How can a binder cover exposed hydrophobic side chains while accommodating the polar and acidic groups around them? That is the problem at this site on a HicB family antitoxin, from a type II toxin-antitoxin system of Burkholderiaceae, where strands, a helix and loops form one mixed surface. The binder is a nanobody. All structures here are models, and the effects on binding are estimates that no experiment has tested.

The target sequence is: MKYTRFKKRPGKQSHLQARRGPRENCTLSYPIDLTPHSNSTLFVTFADVPEATSVGDNEANAIVQALDALEAAVEIYFAEMRMIPLSSRATRGQCVVTLPALVTSKVLFANEMLRQG

The starting nanobody is: QVQLQESGGGLVQPGGSLRLSCAASGSLSSMNFVGWYRQDPGKGRELVALISLLGRTYYAGSVKGRFTISRDNAKNTVYLEMSSLKPEDTAVYYCNAIKVLRRGGEYEFWGQGTQVTVSS

Computed backbone of the complex, before any changes:
């Protein structure tokens, strides 16, 4: 007795600017999946950052909650000195959540420091 | 595989408080959410509150500000603190653990339920 999420079909609403790709300004745009649940809530999951699951009471709220959850997860990775997963490419029609440029820079810098040992 | 057991239900006066517990026998860290639902006889289960792996919460409008969901990962337990209880909060309360599937859909593991009765 579960509600099964149907995959969205594309318009051009990846929420990326058409003039710039996800990485042109050193940003990370993480694909999300939205799964309907009770009370018109939406579960948000990140394939790249499983810890950043969140829930919203409508689509706009779910995206706000997803960004907050992603930033919280990134802070945990920083505190634990763990490599932070980089974003995968979104599939057609998939929504994305984009880290602010400053946070993106911190992620890339932290990962590079961990690679050097 | 997660098995859940609720406790903490009972009879309470209007305006009173109760704390429900949901103890898990499997790791909750593999679940995306743990939730509390309630049900009147003959009706569907109504979502009350959710908590995510990292502690993000959702509350139904009818309980927001009165109920607090929390988790204790060391004890593998989720709590529902209920305050300012009203007669309309009377129901069987169920805990569930939810894993959201990548292509949509979800698996749910349900507890047996605990009765909460708010009556003068």
């Amino acid at each position: 007795m579960k509600y099964t999420r149907f995959k969205k079909r594309p318009g051009k609403q990846s929420h990326l600017q058409a003039r710039r790709g996800p990485r042109e300004n050193c940003t990370l745009s993480y694909p999300i999946d939205l799964t309907p649940h009770s009370n018109s809530t939406l579960f948000v999951t990140f394939a790249d950052v499983p810890e950043a699951t969140s829930v919203g009471d409508n689509e706009a709220n779910a995206i706000v909650q997803a960004l907050d959850a992603l930033e919280a997860a990134v802070e945990i990775y920083f505190a634990e000195m763990r490599m932070i997963p980089l974003s995968s490419r979104a599939t057609r029609g998939q929504c994305v959540v984009t880290l602010p440029a400053l946070v993106t820079s911190k992620v890339l810098f932290a990962n590079e420091m961990l690679r050097q040992g | 595989q997660v098995q859940l057991q609720e406790s903490g239900g009972g009879l309470v006066q209007p305006g009173g408080s109760l704390r429900l517990s949901c103890a898990a026998s499997g790791s909750l860290s593999s679940m995306n959410f743990v939730g509390w639902y309630r049900q009147d006889p003959g009706k569907g289960r109504e979502l009350v509150a959710l908590i995510s792996l990292l502690g993000r919460t959702y509350y139904a409008g009818s309980v927001k500000g009165r109920f607090t969901i929390s988790r204790d990962n060391a004890k593998n337990t989720v709590y529902l603190e209920m305050s300012s209880l009203k007669p309309e909060d009377t129901a069987v309360y169920y805990c569930n653990a939810i894993k959201v599937l990548r292509r949509g859909g979800e698996y749910e593991f349900w507890g047996q339920g605990t009765q909460v009765t708010v009556s003068s």

Numbering is sequential along each chain and follows no antibody scheme. At the start, the nanobody's three CDR loops gather around the target's Phe43, Thr53 and Val55, with framework contacts alongside. Each candidate is made from the template, the best design so far.

What happens with R56G and I98N, when the binder's Arg56 lies against target Asp68 and Ala69, and its Ile98 against target Phe43? Predicted binding is greatly reduced. The complex cannot be modeled with confidence, so there are no new contacts to interpret. Losing either the helix contact or the hydrophobic cover on the strand could be responsible.

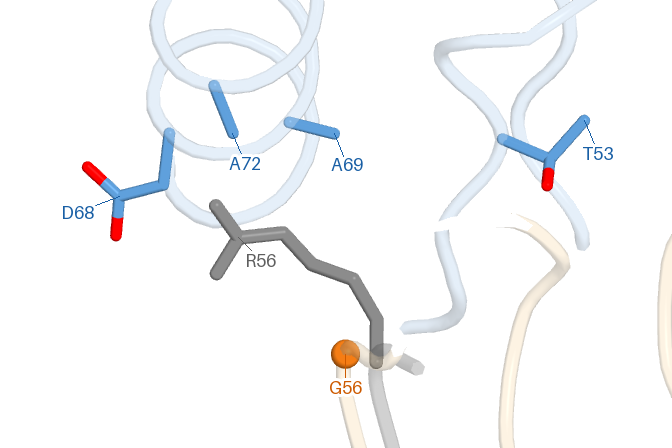
R56G is shown with target Thr53, Asp68, Ala69 and Ala72, with the old side chain gray, the new residue orange and the target blue. Each close-up shows one of several predicted models, with close polar atoms joined by dashes; the text goes by what most predictions agree on, which may be fewer bonds.

How do L50F and G105L fare, given that CDR2's Leu50 rests on target Phe43 and CDR3's Gly105 only grazes target Thr35? The candidate comes out behind in the prediction. Phe50 meets target Val55 instead, and Leu105 finds no lasting partner. The nanobody shifts and its Val100 leaves target Thr35 and Phe43, suggesting that the added bulk fits poorly.

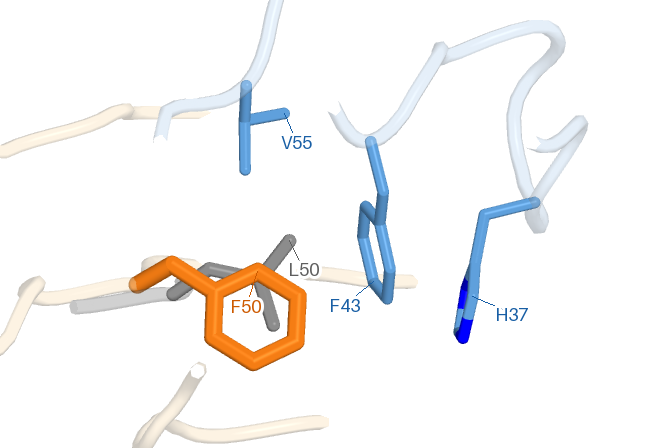
L50F is shown with target His37, Phe43 and Val55.

What if L50E replaces that same leucine on target Phe43, while R103N changes a CDR3 residue with no stable contact? This is a poorer predicted binder. In a shifted pose, Glu50 hydrogen-bonds to target His37, which loses its bond to the binder's Tyr37; Asn103 stays free. A new hydrogen bond may not repay the cost of putting a charge beside a hydrophobic patch.

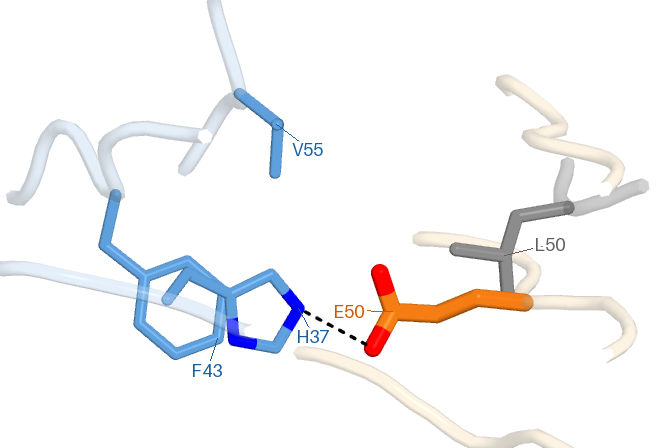
L50E appears beside target His37, Phe43 and Val55.

What follows from R56T and Y107E, which replace the arginine against target Asp68 and Ala69 and a tyrosine without a steady partner? The pair is predicted to be deleterious. Thr56 only brushes target Thr53 and Ser54, and Glu107 remains unengaged. Threonine is probably too short to reach the helix.

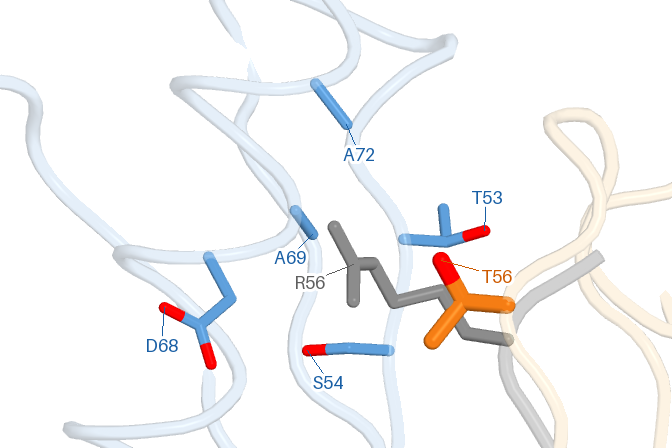
R56T is drawn with target Thr53, Ser54, Asp68 and Ala69.

And Y58A with Y107Q, where CDR2's Tyr58 covers target Thr41 and Val55 and Tyr107 has no regular contact? The candidate falls far behind in the prediction. No reliable arrangement of the complex emerges. Removing the ring from the target's strands is the likelier cause, although the replacements are not tested separately.

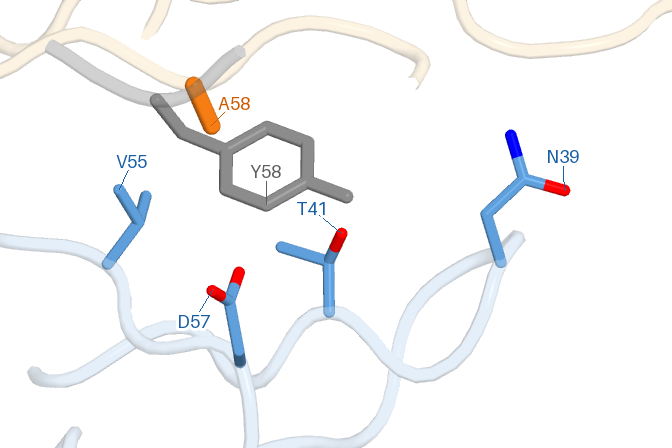
Y58A is shown with target Asn39, Thr41, Val55 and Asp57.

What do L53N and E106N do, when the binder's Leu53 skims target Glu51 and Thr53, and its Glu106 hydrogen-bonds to target His37? Predicted binding is reduced, and the starting design remains the template. Asn53 lightly touches target Glu51, while Asn106 merely grazes target Phe43. The missing hydrogen bond may matter, as may the contact lost between the binder's Leu54 and target Ile76.

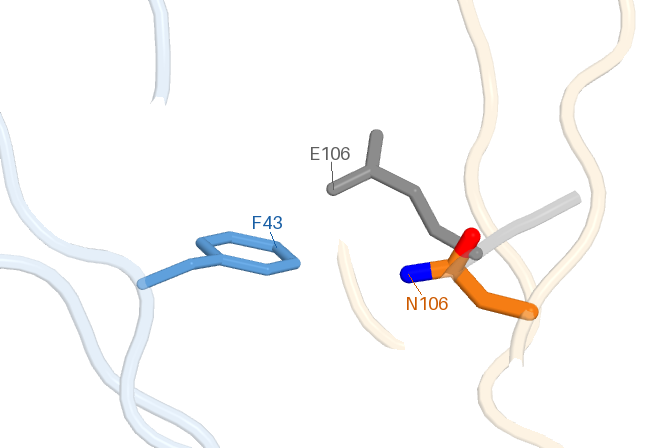
E106N is shown near target Phe43, with the old binder laid onto the new pose.

What about F33L and Y58H, where CDR1's Phe33 lies across target Phe43, Thr53, Ser54 and Val55, and Tyr58 covers target Thr41 and Val55? The pair is predicted to be beneficial, and this candidate becomes the template. Leu33 keeps the old partners except Ser54, and His58 retains the tyrosine's packing while adding a hydrogen bond to target Asp57. The nanobody resettles, with its Asn32 bonding to the backbone of target Pro50. Somewhat smaller side chains may permit a better fit, but neither replacement can be credited alone.

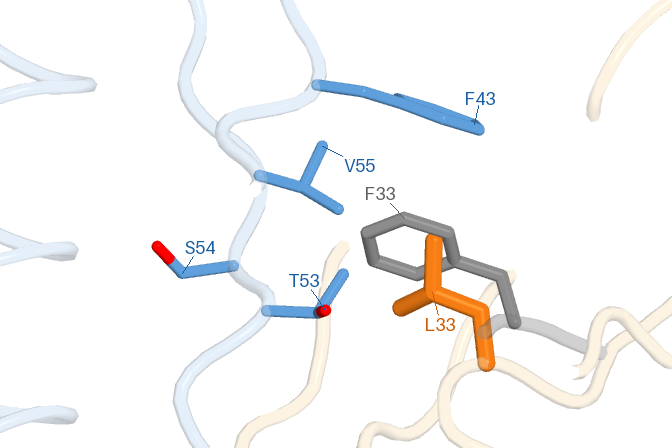
F33L appears among target Phe43, Thr53, Ser54 and Val55.

How does the new template respond to S52T and L101I, at residues that only brush target Thr53 and Pro50, respectively? Predicted binding is improved, and both replacements are carried forward. Their own contacts stay faint, but the binder's His58 gains a hydrogen bond to target Thr41, and its Arg102 and Arg103 settle against target Asp48 and Ala47. The beta-branched side chains may act indirectly by shaping their loops.

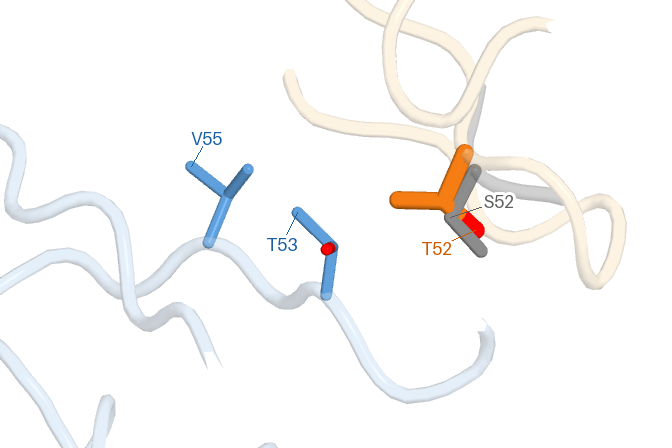
S52T is drawn with target Thr53 and Val55.

What comes of L33I and L53F, with the binder's Leu33 now on target Phe43 and Thr53, and its Leu53 against target Glu51? The pair is predicted to be roughly neutral, so the template stays. Both new residues keep the same partners. Isoleucine seems able to stand in for leucine, and the larger ring finds nothing further to hold.

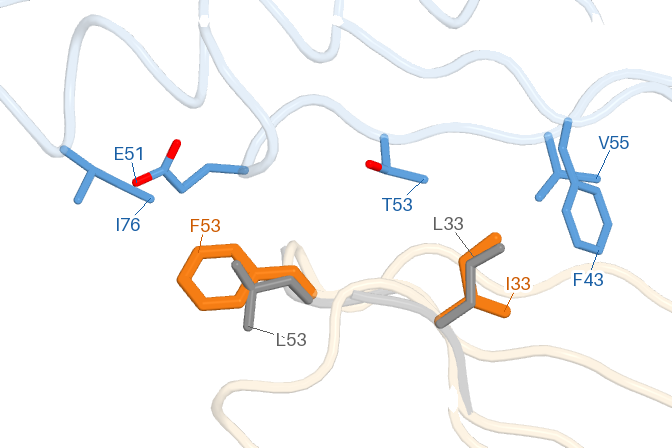
L33I and L53F are shown with target Phe43, Glu51, Thr53, Val55 and Ile76.

Where do L33A and I101T lead, replacing the leucine on target Phe43 and Thr53 and the isoleucine at the edge of target Pro50? They give a much poorer predicted binder. Ala33 retains only Phe43, and Thr101 has no stable contact. The pose moves, taking the binder's Leu50 off target Phe43 and breaking the bond from its His58 to target Thr41. Alanine plausibly leaves the center underfilled, though the CDR3 change may contribute.

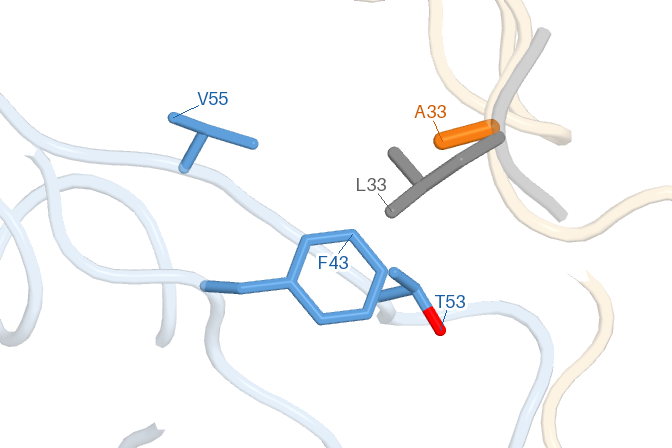
L33A appears with target Phe43, Thr53 and Val55.

What is the effect of H58M and R103W, when His58 hydrogen-bonds to target Thr41, and Arg103 forms a salt bridge with target Asp48 and bonds to the target backbone at Ala47 and Leu86? The combination is predicted to be strongly deleterious. Met58 lies along target Thr41, Val55, Gly56 and Asp57 but lacks the hydrogen bond. Trp103 keeps its hold on Ala47 while losing Asp48 and Leu86. Nonpolar bulk apparently cannot make up for these polar interactions.

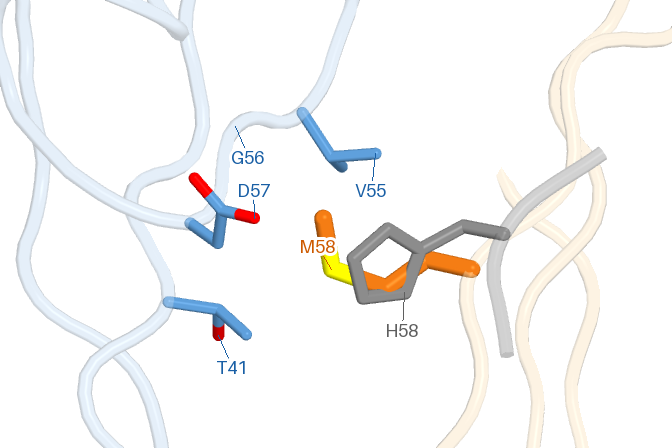
H58M is shown with target Thr41, Val55, Gly56 and Asp57.

What if L53D and R56L replace the leucine against target Glu51 and the arginine that now forms a salt bridge with target Asp68? Predicted binding is sharply reduced. Asp53 hardly reaches Glu51, and Leu56 makes no lasting contact. The likely trouble is electrostatic, since the pair removes a positive charge and adds a negative one beside an acidic surface.

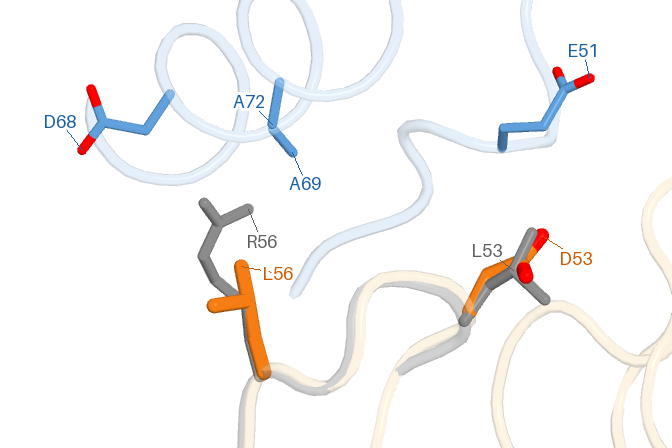
R56L and L53D are drawn with target Glu51, Asp68, Ala69 and Ala72.

How do L53Q and R102Y fare, when Leu53 rests on target Glu51, and Arg102 lies on target Asp48 and Pro50, pairs with Glu51 and hydrogen-bonds to Tyr77 and the Asp48 backbone, close to target Arg82? The candidate comes out ahead in the prediction and becomes the template. Gln53 stays against Glu51, while Tyr102 spreads over target Asp48, Pro50 and Pro85. Aromatic rings pack well on proline, and this, with relief of the repulsion from Arg82, may outweigh the lost polar bonds. The glutamine's share is unknown.

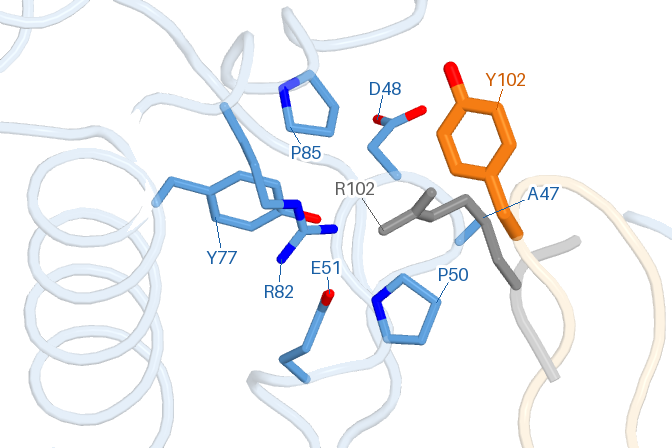
R102Y appears among target Asp48, Pro50, Glu51, Tyr77, Arg82 and Pro85.

What happens with L33V and E106R, where Leu33 spans target Phe43, Thr53 and Val55, and Glu106 now just skims target Arg5, Phe6 and Lys7? The result is a poorer predicted binder. Val33 reaches only Thr53, and Arg106 makes glancing contact with target Thr35, Phe43 and Thr45. As with alanine, the side chain at binder position 33 may be too short, although the charge reversal could also cost something.

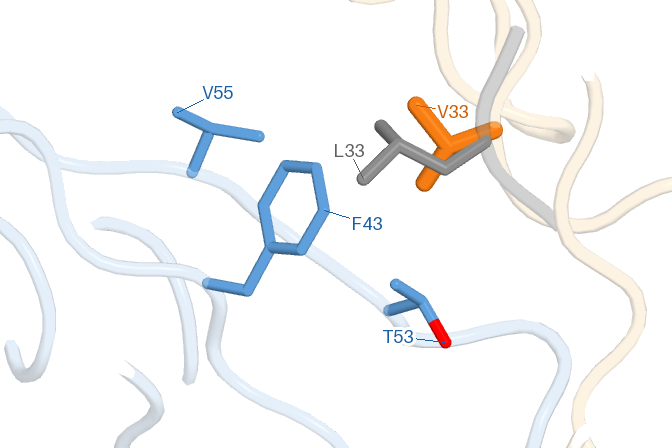
L33V is shown with target Phe43, Thr53 and Val55.

And R56Y with G105K, replacing the arginine paired with target Asp68 and a glycine that grazes target Phe6 and Lys7? This candidate lands far behind in the prediction. Tyr56 leans on target Ala69 but cannot form the salt bridge, and Lys105 has no steady partner. The binder's Ile98 also leaves target Phe43. The lost charge pair is a plausible cause, consistent with the other replacements of Arg56.

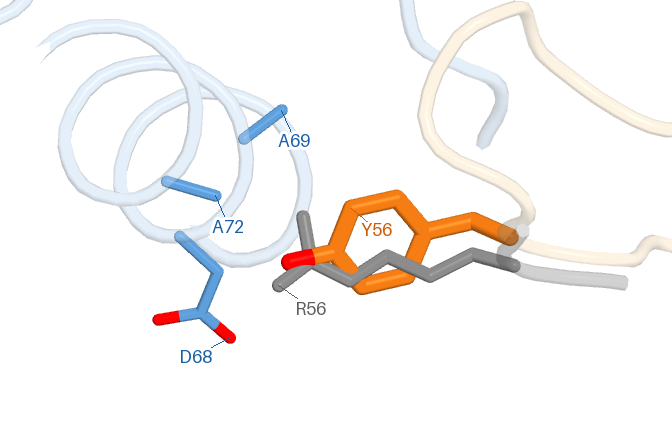
R56Y is drawn with target Asp68, Ala69 and Ala72.

What do L50V and Y107I bring, given that Leu50 touches target Phe43 and Val55, and Tyr107 scarcely meets target Thr4? Predicted binding is essentially unchanged, and the template is kept. Val50 holds only Val55, and Ile107 is unengaged. The binder's framework Leu47 now meets target Phe43, perhaps compensating for the shorter side chain.

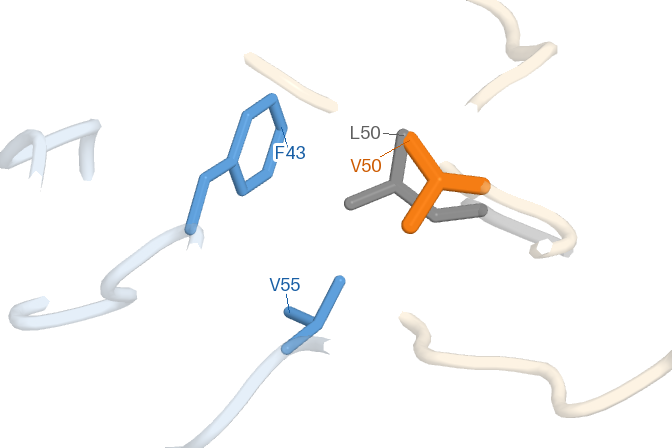
L50V appears beside target Phe43 and Val55.

What results from L54G and V100A, when CDR2's Leu54 sits on target Ala69 and CDR3's Val100 on target Thr45 and Pro50? Together they are predicted to be highly deleterious. Gly54 only brushes target Ala72 and Ile76, and Ala100 keeps Pro50 but loses Thr45. Trimming both side chains probably sacrifices packing in separate regions, and glycine may also loosen its loop.

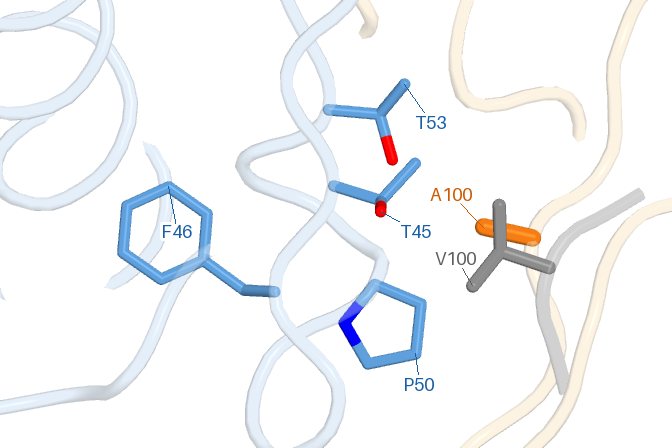
V100A is shown with target Thr45, Phe46, Pro50 and Thr53.

How does the template take H58T and R103V, which replace the histidine on target Thr41 and Val55 and the arginine engaging target Ala47, Asp48 and Leu86? Predicted binding is greatly reduced. The nanobody shifts, Thr58 keeps only Val55, and Val103 has no stable contact, even through its backbone. These short side chains seem to lack the necessary reach, and valine offers no charge for Asp48.

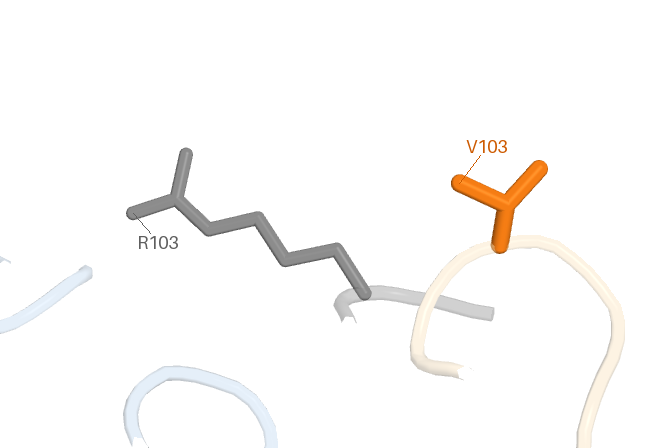
R103V is shown with the old binder laid onto the new pose and no target residue close enough to draw.

The best design overall carries F33L, S52T, L53Q, Y58H, L101I and R102Y. It is a far better predicted binder than the starting nanobody, and its interface is modeled with confidence.

Its sequence is: QVQLQESGGGLVQPGGSLRLSCAASGSLSSMNLVGWYRQDPGKGRELVALITQLGRTHYAGSVKGRFTISRDNAKNTVYLEMSSLKPEDTAVYYCNAIKVIYRGGEYEFWGQGTQVTVSS

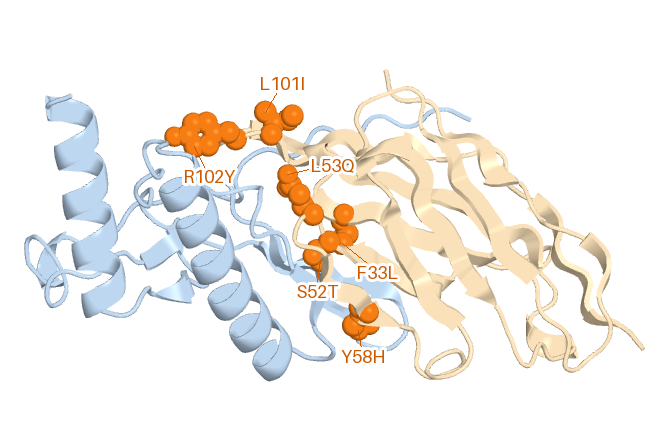
The whole final complex shows the target in pale blue and the binder in pale orange, with side chains that differ from the start as orange spheres.

What, then, does this target want from a binder? Because the replacements come in pairs, preferences at single positions are inferences. At the center, the predictions favor medium-sized aliphatic side chains, with the binder's Leu33, Leu50 and Ile98 covering the patch around target Phe43 and Val55. Isoleucine appears acceptable at 33 and valine at 50. The binder's Leu54 and Val100 extend the packing to target Ala69, Thr45 and Pro50, and its Asn32 bonds to the target backbone. At binder position 58, the favored residue is histidine, a compact polar ring.

Around that center, the predictions favor arginines at binder positions 56 and 103, paired with target Asp68 and Asp48, and a tyrosine at 102 against target Pro50 and Pro85. Beta-branched residues at binder positions 52 and 101 may support this arrangement. On the binder, the predictions argue against giving up either of those arginines, shrinking 33 to valine or alanine, putting phenylalanine or glutamate at 50, placing an acid at 53, removing the ring at 58, or trimming 54 and 100 together.